# A nanobody against a carrier domain, side chain by side chain

Our target was a carrier domain-containing protein from Pseudomonadota, or possibly one domain of it: MEPSVHAVQTLDSETLNRWILVYLATIIGEPTDSLDASDLLSEYDLDSIDAVTMAIELQNTFKLRVHPETFMRRTESVYDVVARLV

Our starting binder was this nanobody: DVQLVESGGGLVQPGGSLRLSCAASGRTSSIFTMGWFRQAPGKAREFVVAIKKNGDTADAVSLEGRFTISRDNAKNTVYLQINSLRPEDTAVYYCASVSIKRRTVPTSPDEYDYWGQGTLVTVSS

The two are predicted to dock like this:
Amino acid sequence: MEPSVHAVQTLDSETLNRWILVYLATIIGEPTDSLDASDLLSEYDLDSIDAVTMAIELQNTFKLRVHPETFMRRTESVYDVVARLV
Amino acid sequence: DVQLVESGGGLVQPGGSLRLSCAASGRTSSIFTMGWFRQAPGKAREFVVAIKKNGDTADAVSLEGRFTISRDNAKNTVYLQINSLRPEDTAVYYCASVSIKRRTVPTSPDEYDYWGQGTLVTVSS
């Protein structure tokens, strides 16, 4: 389940971590509970279209400025990405 | 690192059944797809069947559904049920796992990261 698409959500690490994991789970067709925010982004079979789309959706959902290459940094985990956003 | 250990191989008669097990240990949270390959003497290693963490499976069409995979995620173990055994099923059966999280089930050996040592299945003649 994606986080709410309503405009105002509290911006914190846990909320961002969960949103990103739900999105990744949808892409790979696995339950969100099977994913770990400490896994590197390189452990996901993400193509560049998925990565850019994900960055745009994150930006729109939380009204953040999210660089298009955010999810292309293969040596970073979801935790690492979120740490830069909060 | 991940270690995979197969068990359950042995000598069986044609028409019989056998259940193989593959237990994973080590960094098992990183294992998403697990599967079985086999290699008969003098032949290339061939895909048998695999299962994703969510339970989705893919099997080799040429094996006519005689090979069924199941998975116990709590035990980090997959099972291969082989029915209606034939002499051409004689092979070393290898367990393998994929760490890259993807939607599809890979069927090429090149896409599997970790391999067990294999368990021999001999169908009598």

The structures and binding effects here came from a prediction model, so take them as presumably sensible guesses rather than measurements. Residues are numbered sequentially along each chain, not by an antibody scheme.

The site ran through helices and loops from target Thr26 to Asp45. It offered acidic side chains (Glu30, Asp39, Glu43 and Asp45), hydrophobic surface (Ile28, Leu35 and Tyr44) and accessible backbone. All three of the nanobody's binding loops, CDR1, CDR2 and CDR3, reached it. Each variant was made from the best design so far, which I'll call the template.

## CDR3 and its neighbour in CDR1

Predicted affinity following the change of binder Ser99 to Thr turned out far lower. Either residue only grazed target Glu43, but elsewhere binder Lys52 and Lys53 lost hydrogen bonds and Phe32 lost touch with target Ser34, while binder Asn54 gained a bond to target Glu30. Threonine branches next to the backbone, which may have disturbed the loop; its own contacts did not explain the drop.

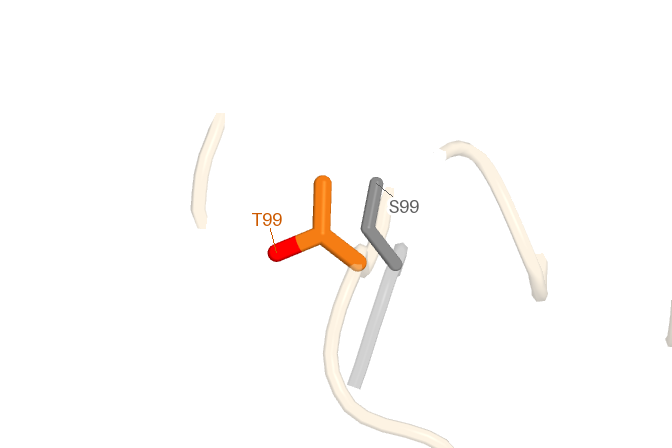
Ser99 to Thr, with no target residue near enough to draw; close-ups show the old side chain in gray, the new one in orange and target residues in blue. These views use one predicted model apiece and draw its polar contacts as dashes; the description keeps to bonds found in a majority of the models.

The thing to know about binder Arg103 to Glu is that it greatly weakened the predicted interaction. The arginine had hydrogen-bonded to the backbone of target Thr26 and Ile27 and rested against Ile28. With glutamate, the binder could not be placed reliably. Backbone carbonyls need hydrogen-bond donors, so an acid was probably a poor match, especially on an acidic surface.

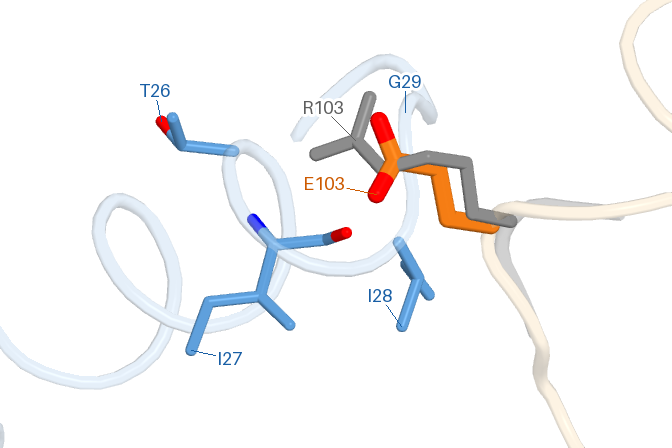
Arg103 to Glu, with target Thr26, Ile27, Ile28 and Gly29.

Modelled binding after changing Phe32 to Tyr, in CDR1, was far worse than the template's. The phenyl ring had lain against target Glu30, Ser34 and Leu35, and the variant gave no trustworthy complex. Perhaps the added hydroxyl found neither room nor a partner there.

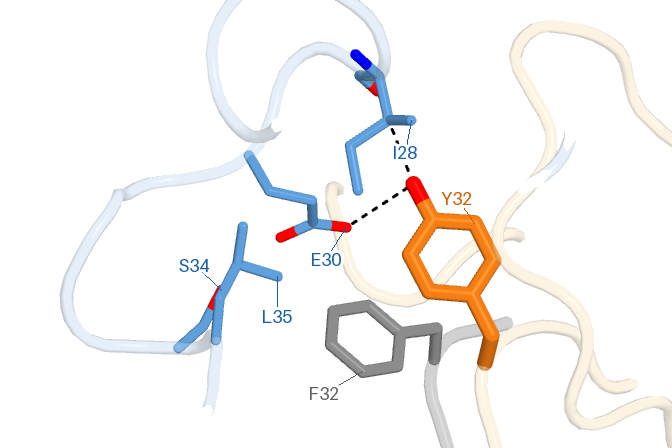
Phe32 to Tyr, with target Ile28, Glu30, Ser34 and Leu35.

Computed affinity following binder Arg103 to Val came out far lower, and the docking became uncertain. Valine is hydrophobic, but it is short and its side chain cannot donate hydrogen bonds to target Thr26 and Ile27. Since a neutral replacement also fared badly, charge repulsion was unlikely to be the whole story for glutamate.

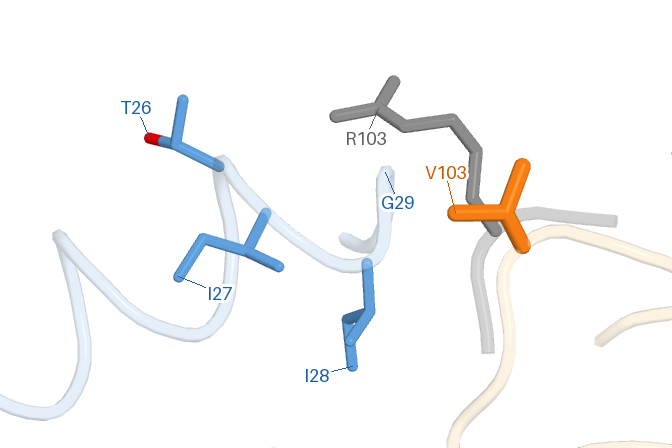
Arg103 to Val, beside the target stretch from Thr26 to Gly29.

What matters about binder Lys101 to Thr is that it sharply weakened the modelled interaction. This CDR3 lysine had nestled against target Ile28, Leu35 and Tyr44, formed salt bridges with Asp39 and Glu43, and paired its backbone with those of Glu43 and Asp45. No dependable arrangement emerged with threonine, which presumably could replace neither the long hydrocarbon stem nor the charged tip.

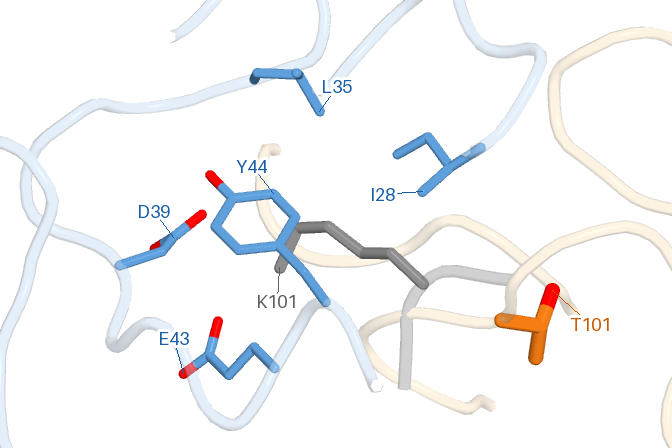
Lys101 to Thr, with target Ile28, Leu35, Asp39, Glu43 and Tyr44.

## CDR2 and CDR1 around target Glu30

Predicted binding after binder Lys53 to Arg was worse than the template's. The lysine had touched target Ser34 and bonded to Glu30 through its own backbone; arginine bonded to the Ser34 backbone instead. Binder Asn54 gained a bond to target Glu30, but binder Arg27 lost its salt bridge to target Glu43, and binder Phe32 left target Ser34 and Leu35. The bulkier head group may have displaced CDR1.

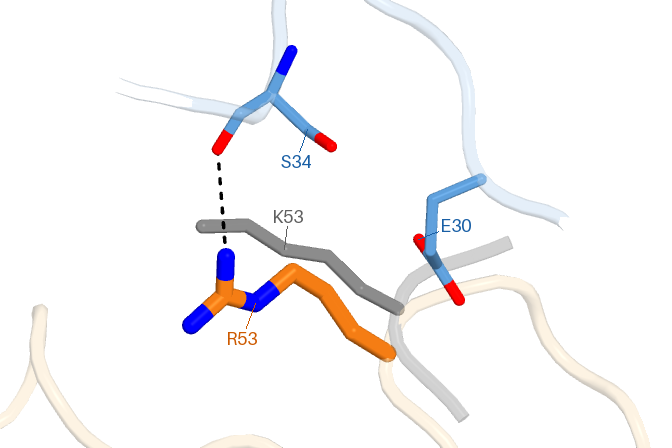
Lys53 to Arg, with target Glu30 and Ser34.

Expected affinity following binder Lys52 to Leu turned out much lower. The lysine had lain along target Glu30 and hydrogen-bonded to the Ile28 backbone. Leucine left the binder's position unresolved, plausibly because it brought neither a donor nor a positive charge to this polar spot.

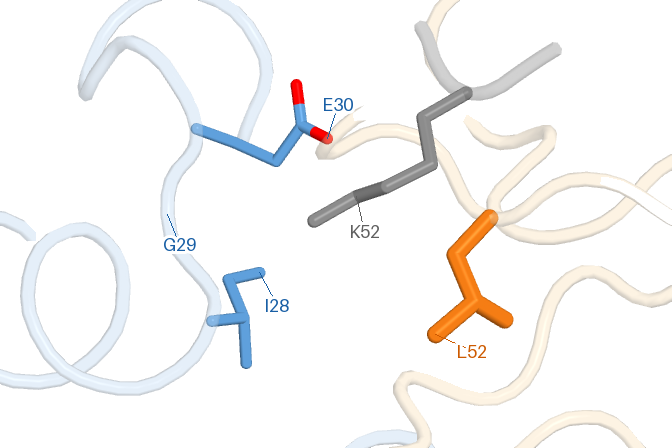
Lys52 to Leu, with target Ile28, Gly29 and Glu30.

The thing to know about binder Ile31 to Val is that it left the predicted interaction about the same. Neither CDR1 residue touched the target consistently. Contacts shuffled elsewhere: among other shifts, binder Lys52 gained a bond to the backbone of target Gly29, while binder Arg27 lost its salt bridge. The template kept isoleucine.

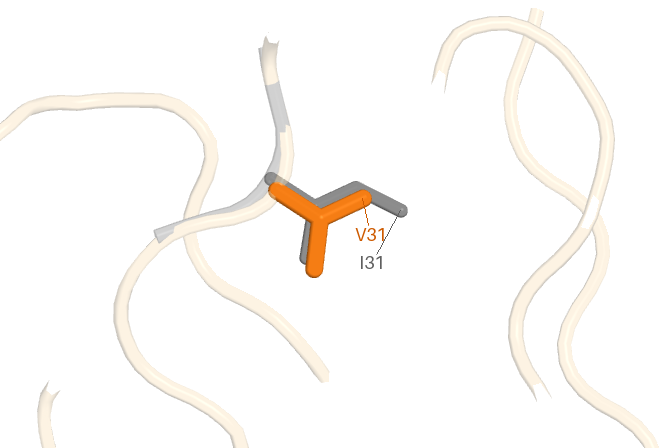
Ile31 to Val, with no target residue close enough to show.

Computed binding after binder Lys52 to Ser fell far below the template's, with no convincing placement on the target. Serine can donate a hydrogen bond, but it was probably too short to reach the backbone of target Ile28, and it had no charge to complement Glu30.

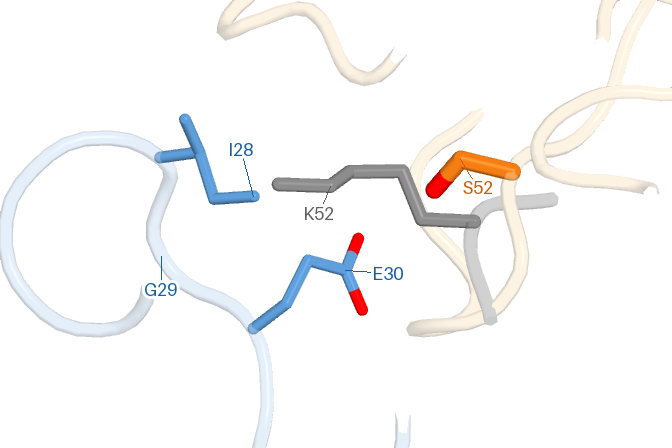
Lys52 to Ser, with target Ile28, Gly29 and Glu30.

## Between target Ile28 and Asp45

Predicted affinity following binder Ile100 to Val was lower. In CDR3, isoleucine had leaned against both target Glu43 and Asp45, whereas valine, one carbon smaller, reached only Asp45. Even acidic residues have carbon surface to cover, and the extra reach apparently mattered.

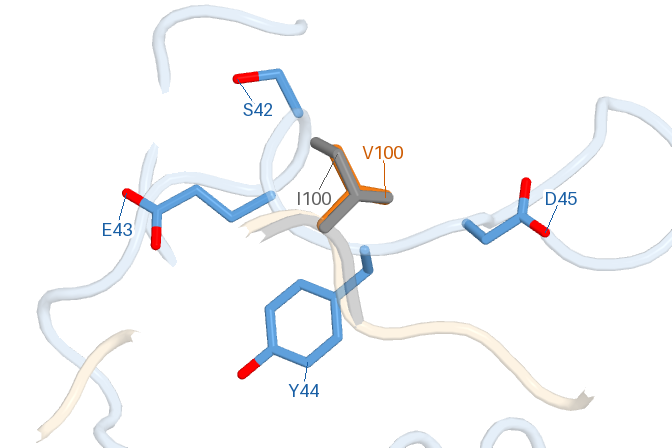
Ile100 to Val, with target Ser42, Glu43, Tyr44 and Asp45.

The point about binder Phe32 to Trp is that it weakened the modelled interaction. The larger ring stayed on target Glu30 but traded Ser34 and Leu35 for Ile28. Binder Lys52 lost its contacts and Lys53 its backbone bond, although Asn54 gained a bond to target Glu30. My reading is that tryptophan crowded CDR2.

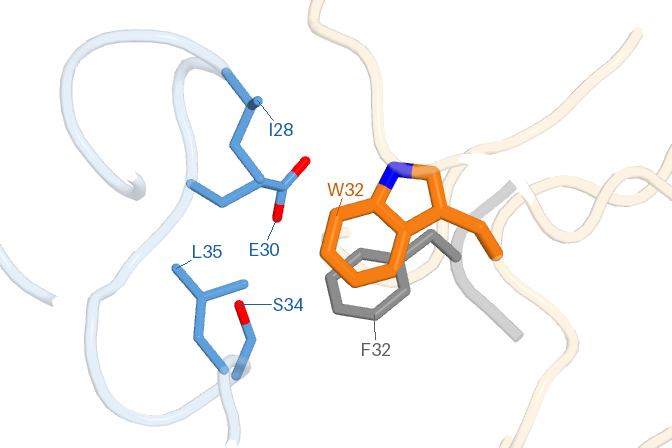
Phe32 to Trp, with target Ile28, Glu30, Ser34 and Leu35.

Expected binding after binder Ile100 to Thr was far worse than the template's. The fit against target Glu43 and Asp45 gave way to an uncertain complex. Threonine is shaped much like valine, which had cost less, so polarity seemed to add to the penalty for shortening.

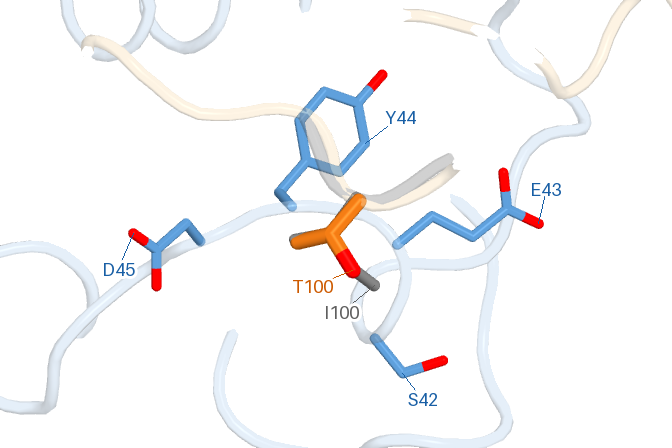
Ile100 to Thr, beside target Ser42 through Asp45.

Computed affinity following binder Ser99 to Tyr turned out essentially unchanged, so serine stayed. The ring settled against target Glu43, which serine had only brushed, with no evident benefit. There was room for a large residue, then, which suggested that threonine's problem had been its branching.

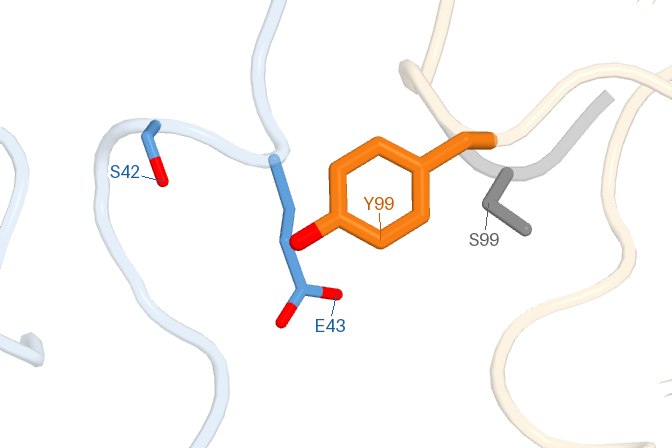
Ser99 to Tyr, with target Ser42 and Glu43.

The thing to know about binder Lys52 to Asn is that it greatly weakened the predicted interaction. As with leucine and serine, no reliable complex emerged. All three are shorter than lysine and uncharged, so target Ile28 and Glu30 probably called for reach, positive charge or both.

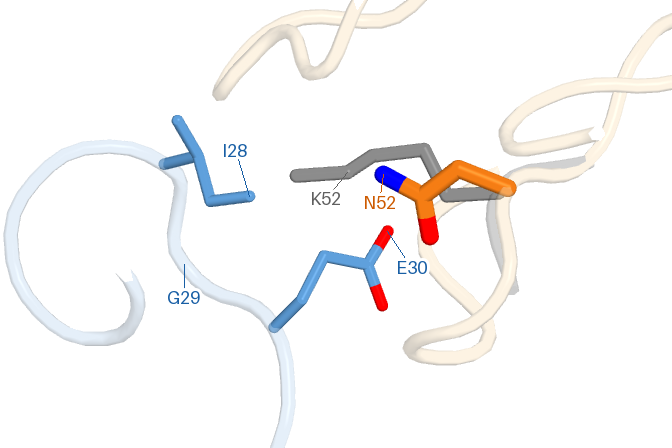
Lys52 to Asn, laid onto the template's pose, with target Ile28, Gly29 and Glu30.

Modelled binding after binder Ile100 to Ser was far poorer than the template's, and the binder's orientation was left in doubt. Small, polar serine presumably could not cover target Glu43 and Asp45 as isoleucine had, in keeping with the valine and threonine variants.

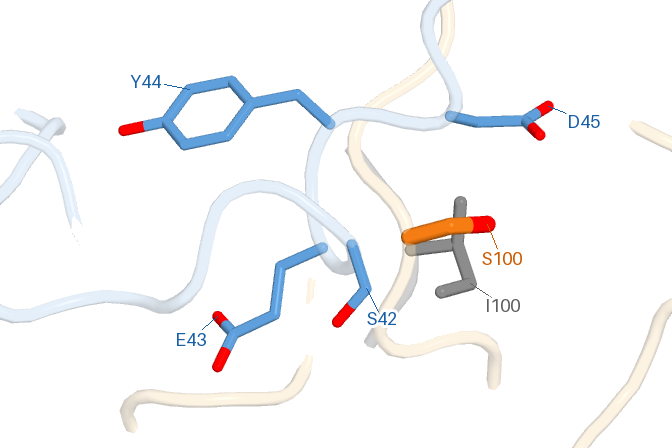
Ile100 to Ser, beside target Ser42 through Asp45.

## Target Glu30 to Asp39 and the rim of the interface

Predicted affinity following binder Lys53 to Val turned out higher, and this variant became the template. Valine kept the backbone hydrogen bond to target Glu30 and sat against Glu30 and Pro31 in place of Ser34. Binder Lys52 added a bond to the backbone of target Gly29, while binder Asn54 lost its packing against target Glu30. A compact hydrophobic group beside the proline apparently served better than a long, charged lysine or arginine.

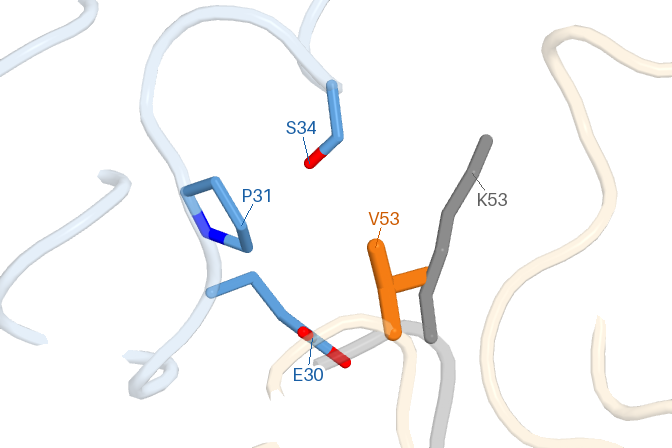
Lys53 to Val, with target Glu30, Pro31 and Ser34.

What matters about binder Asp113 to Ala is that it strengthened the computed interaction, so it was carried forward with Val53. This CDR3 position made no consistent contact before or after, though binder Ser29 gained a hydrogen bond to target Asp39. Removing a negative charge may have helped against an acidic target, or the loops may have shifted; the contacts did not settle it.

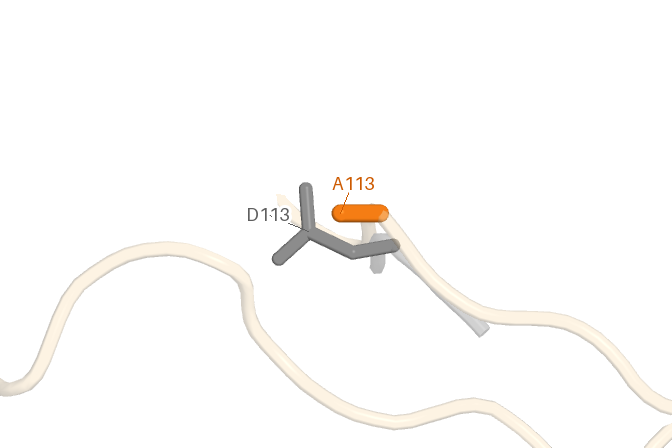
Asp113 to Ala, with no target residue near enough to draw.

Predicted binding after binder Phe32 to Leu was better than that of the template carrying Val53 and Ala113, and the change was kept. Leucine still met target Glu30 and Ser34 but gave up Leu35, so added contact did not explain the gain. A smaller, nonaromatic side chain may have fitted more easily beside CDR2. Size was probably not everything, since tryptophan had done less harm than tyrosine.

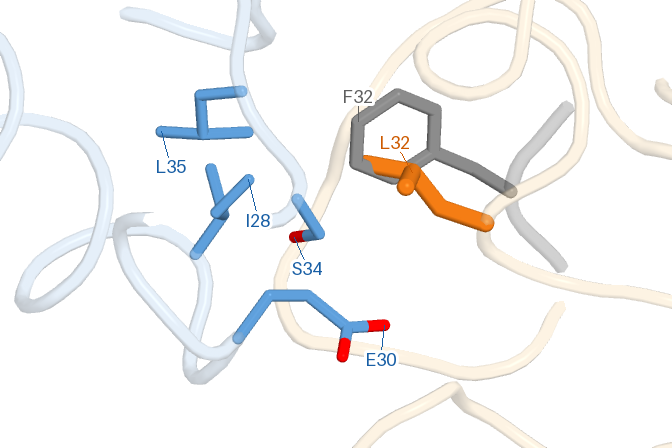
Phe32 to Leu, with target Ile28, Glu30, Ser34 and Leu35.

## The whole interface

The best design combined Lys53 to Val, Asp113 to Ala and Phe32 to Leu. It was predicted to bind far better than the starting nanobody, and its interface was modelled with confidence.

Its sequence was: DVQLVESGGGLVQPGGSLRLSCAASGRTSSILTMGWFRQAPGKAREFVVAIKVNGDTADAVSLEGRFTISRDNAKNTVYLQINSLRPEDTAVYYCASVSIKRRTVPTSPDEYAYWGQGTLVTVSS

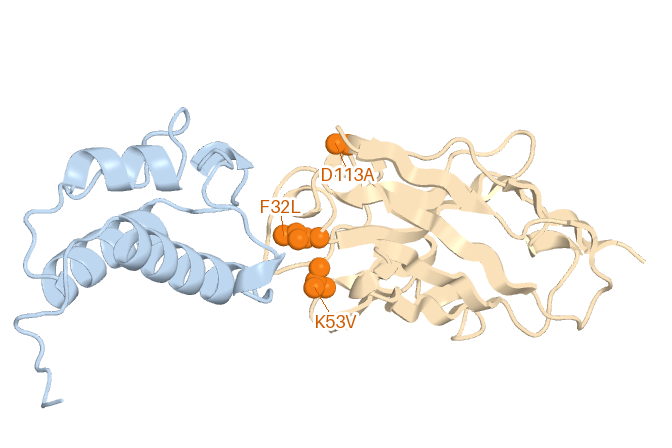
The final complex, with the target in pale blue, the binder in pale orange and the side chains that differ from the start as orange spheres.

So what did this target want? The predictions favored long, positively charged side chains at binder positions 52, 101 and 103. Binder Lys101 crossed hydrophobic surface to reach target Asp39 and Glu43, while binder Lys52 and Arg103 bonded to the target backbone from Thr26 to Gly29. Binder Arg27, Ser29, Asn54 and Arg102 also made contacts but were never varied.

Around those anchors, the predictions favored well-sized aliphatic residues on the binder: isoleucine at 100, valine at 53 and leucine at 32, with alanine over aspartate at 113, away from direct contact. They disfavored shorter, neutral or acidic replacements for the anchors, smaller or polar residues at 100, larger aromatics at 32, arginine at 53 and threonine at 99. Even on this acidic site, they favored positive charge where the side chain had a specific partner, and a close hydrophobic fit beside it.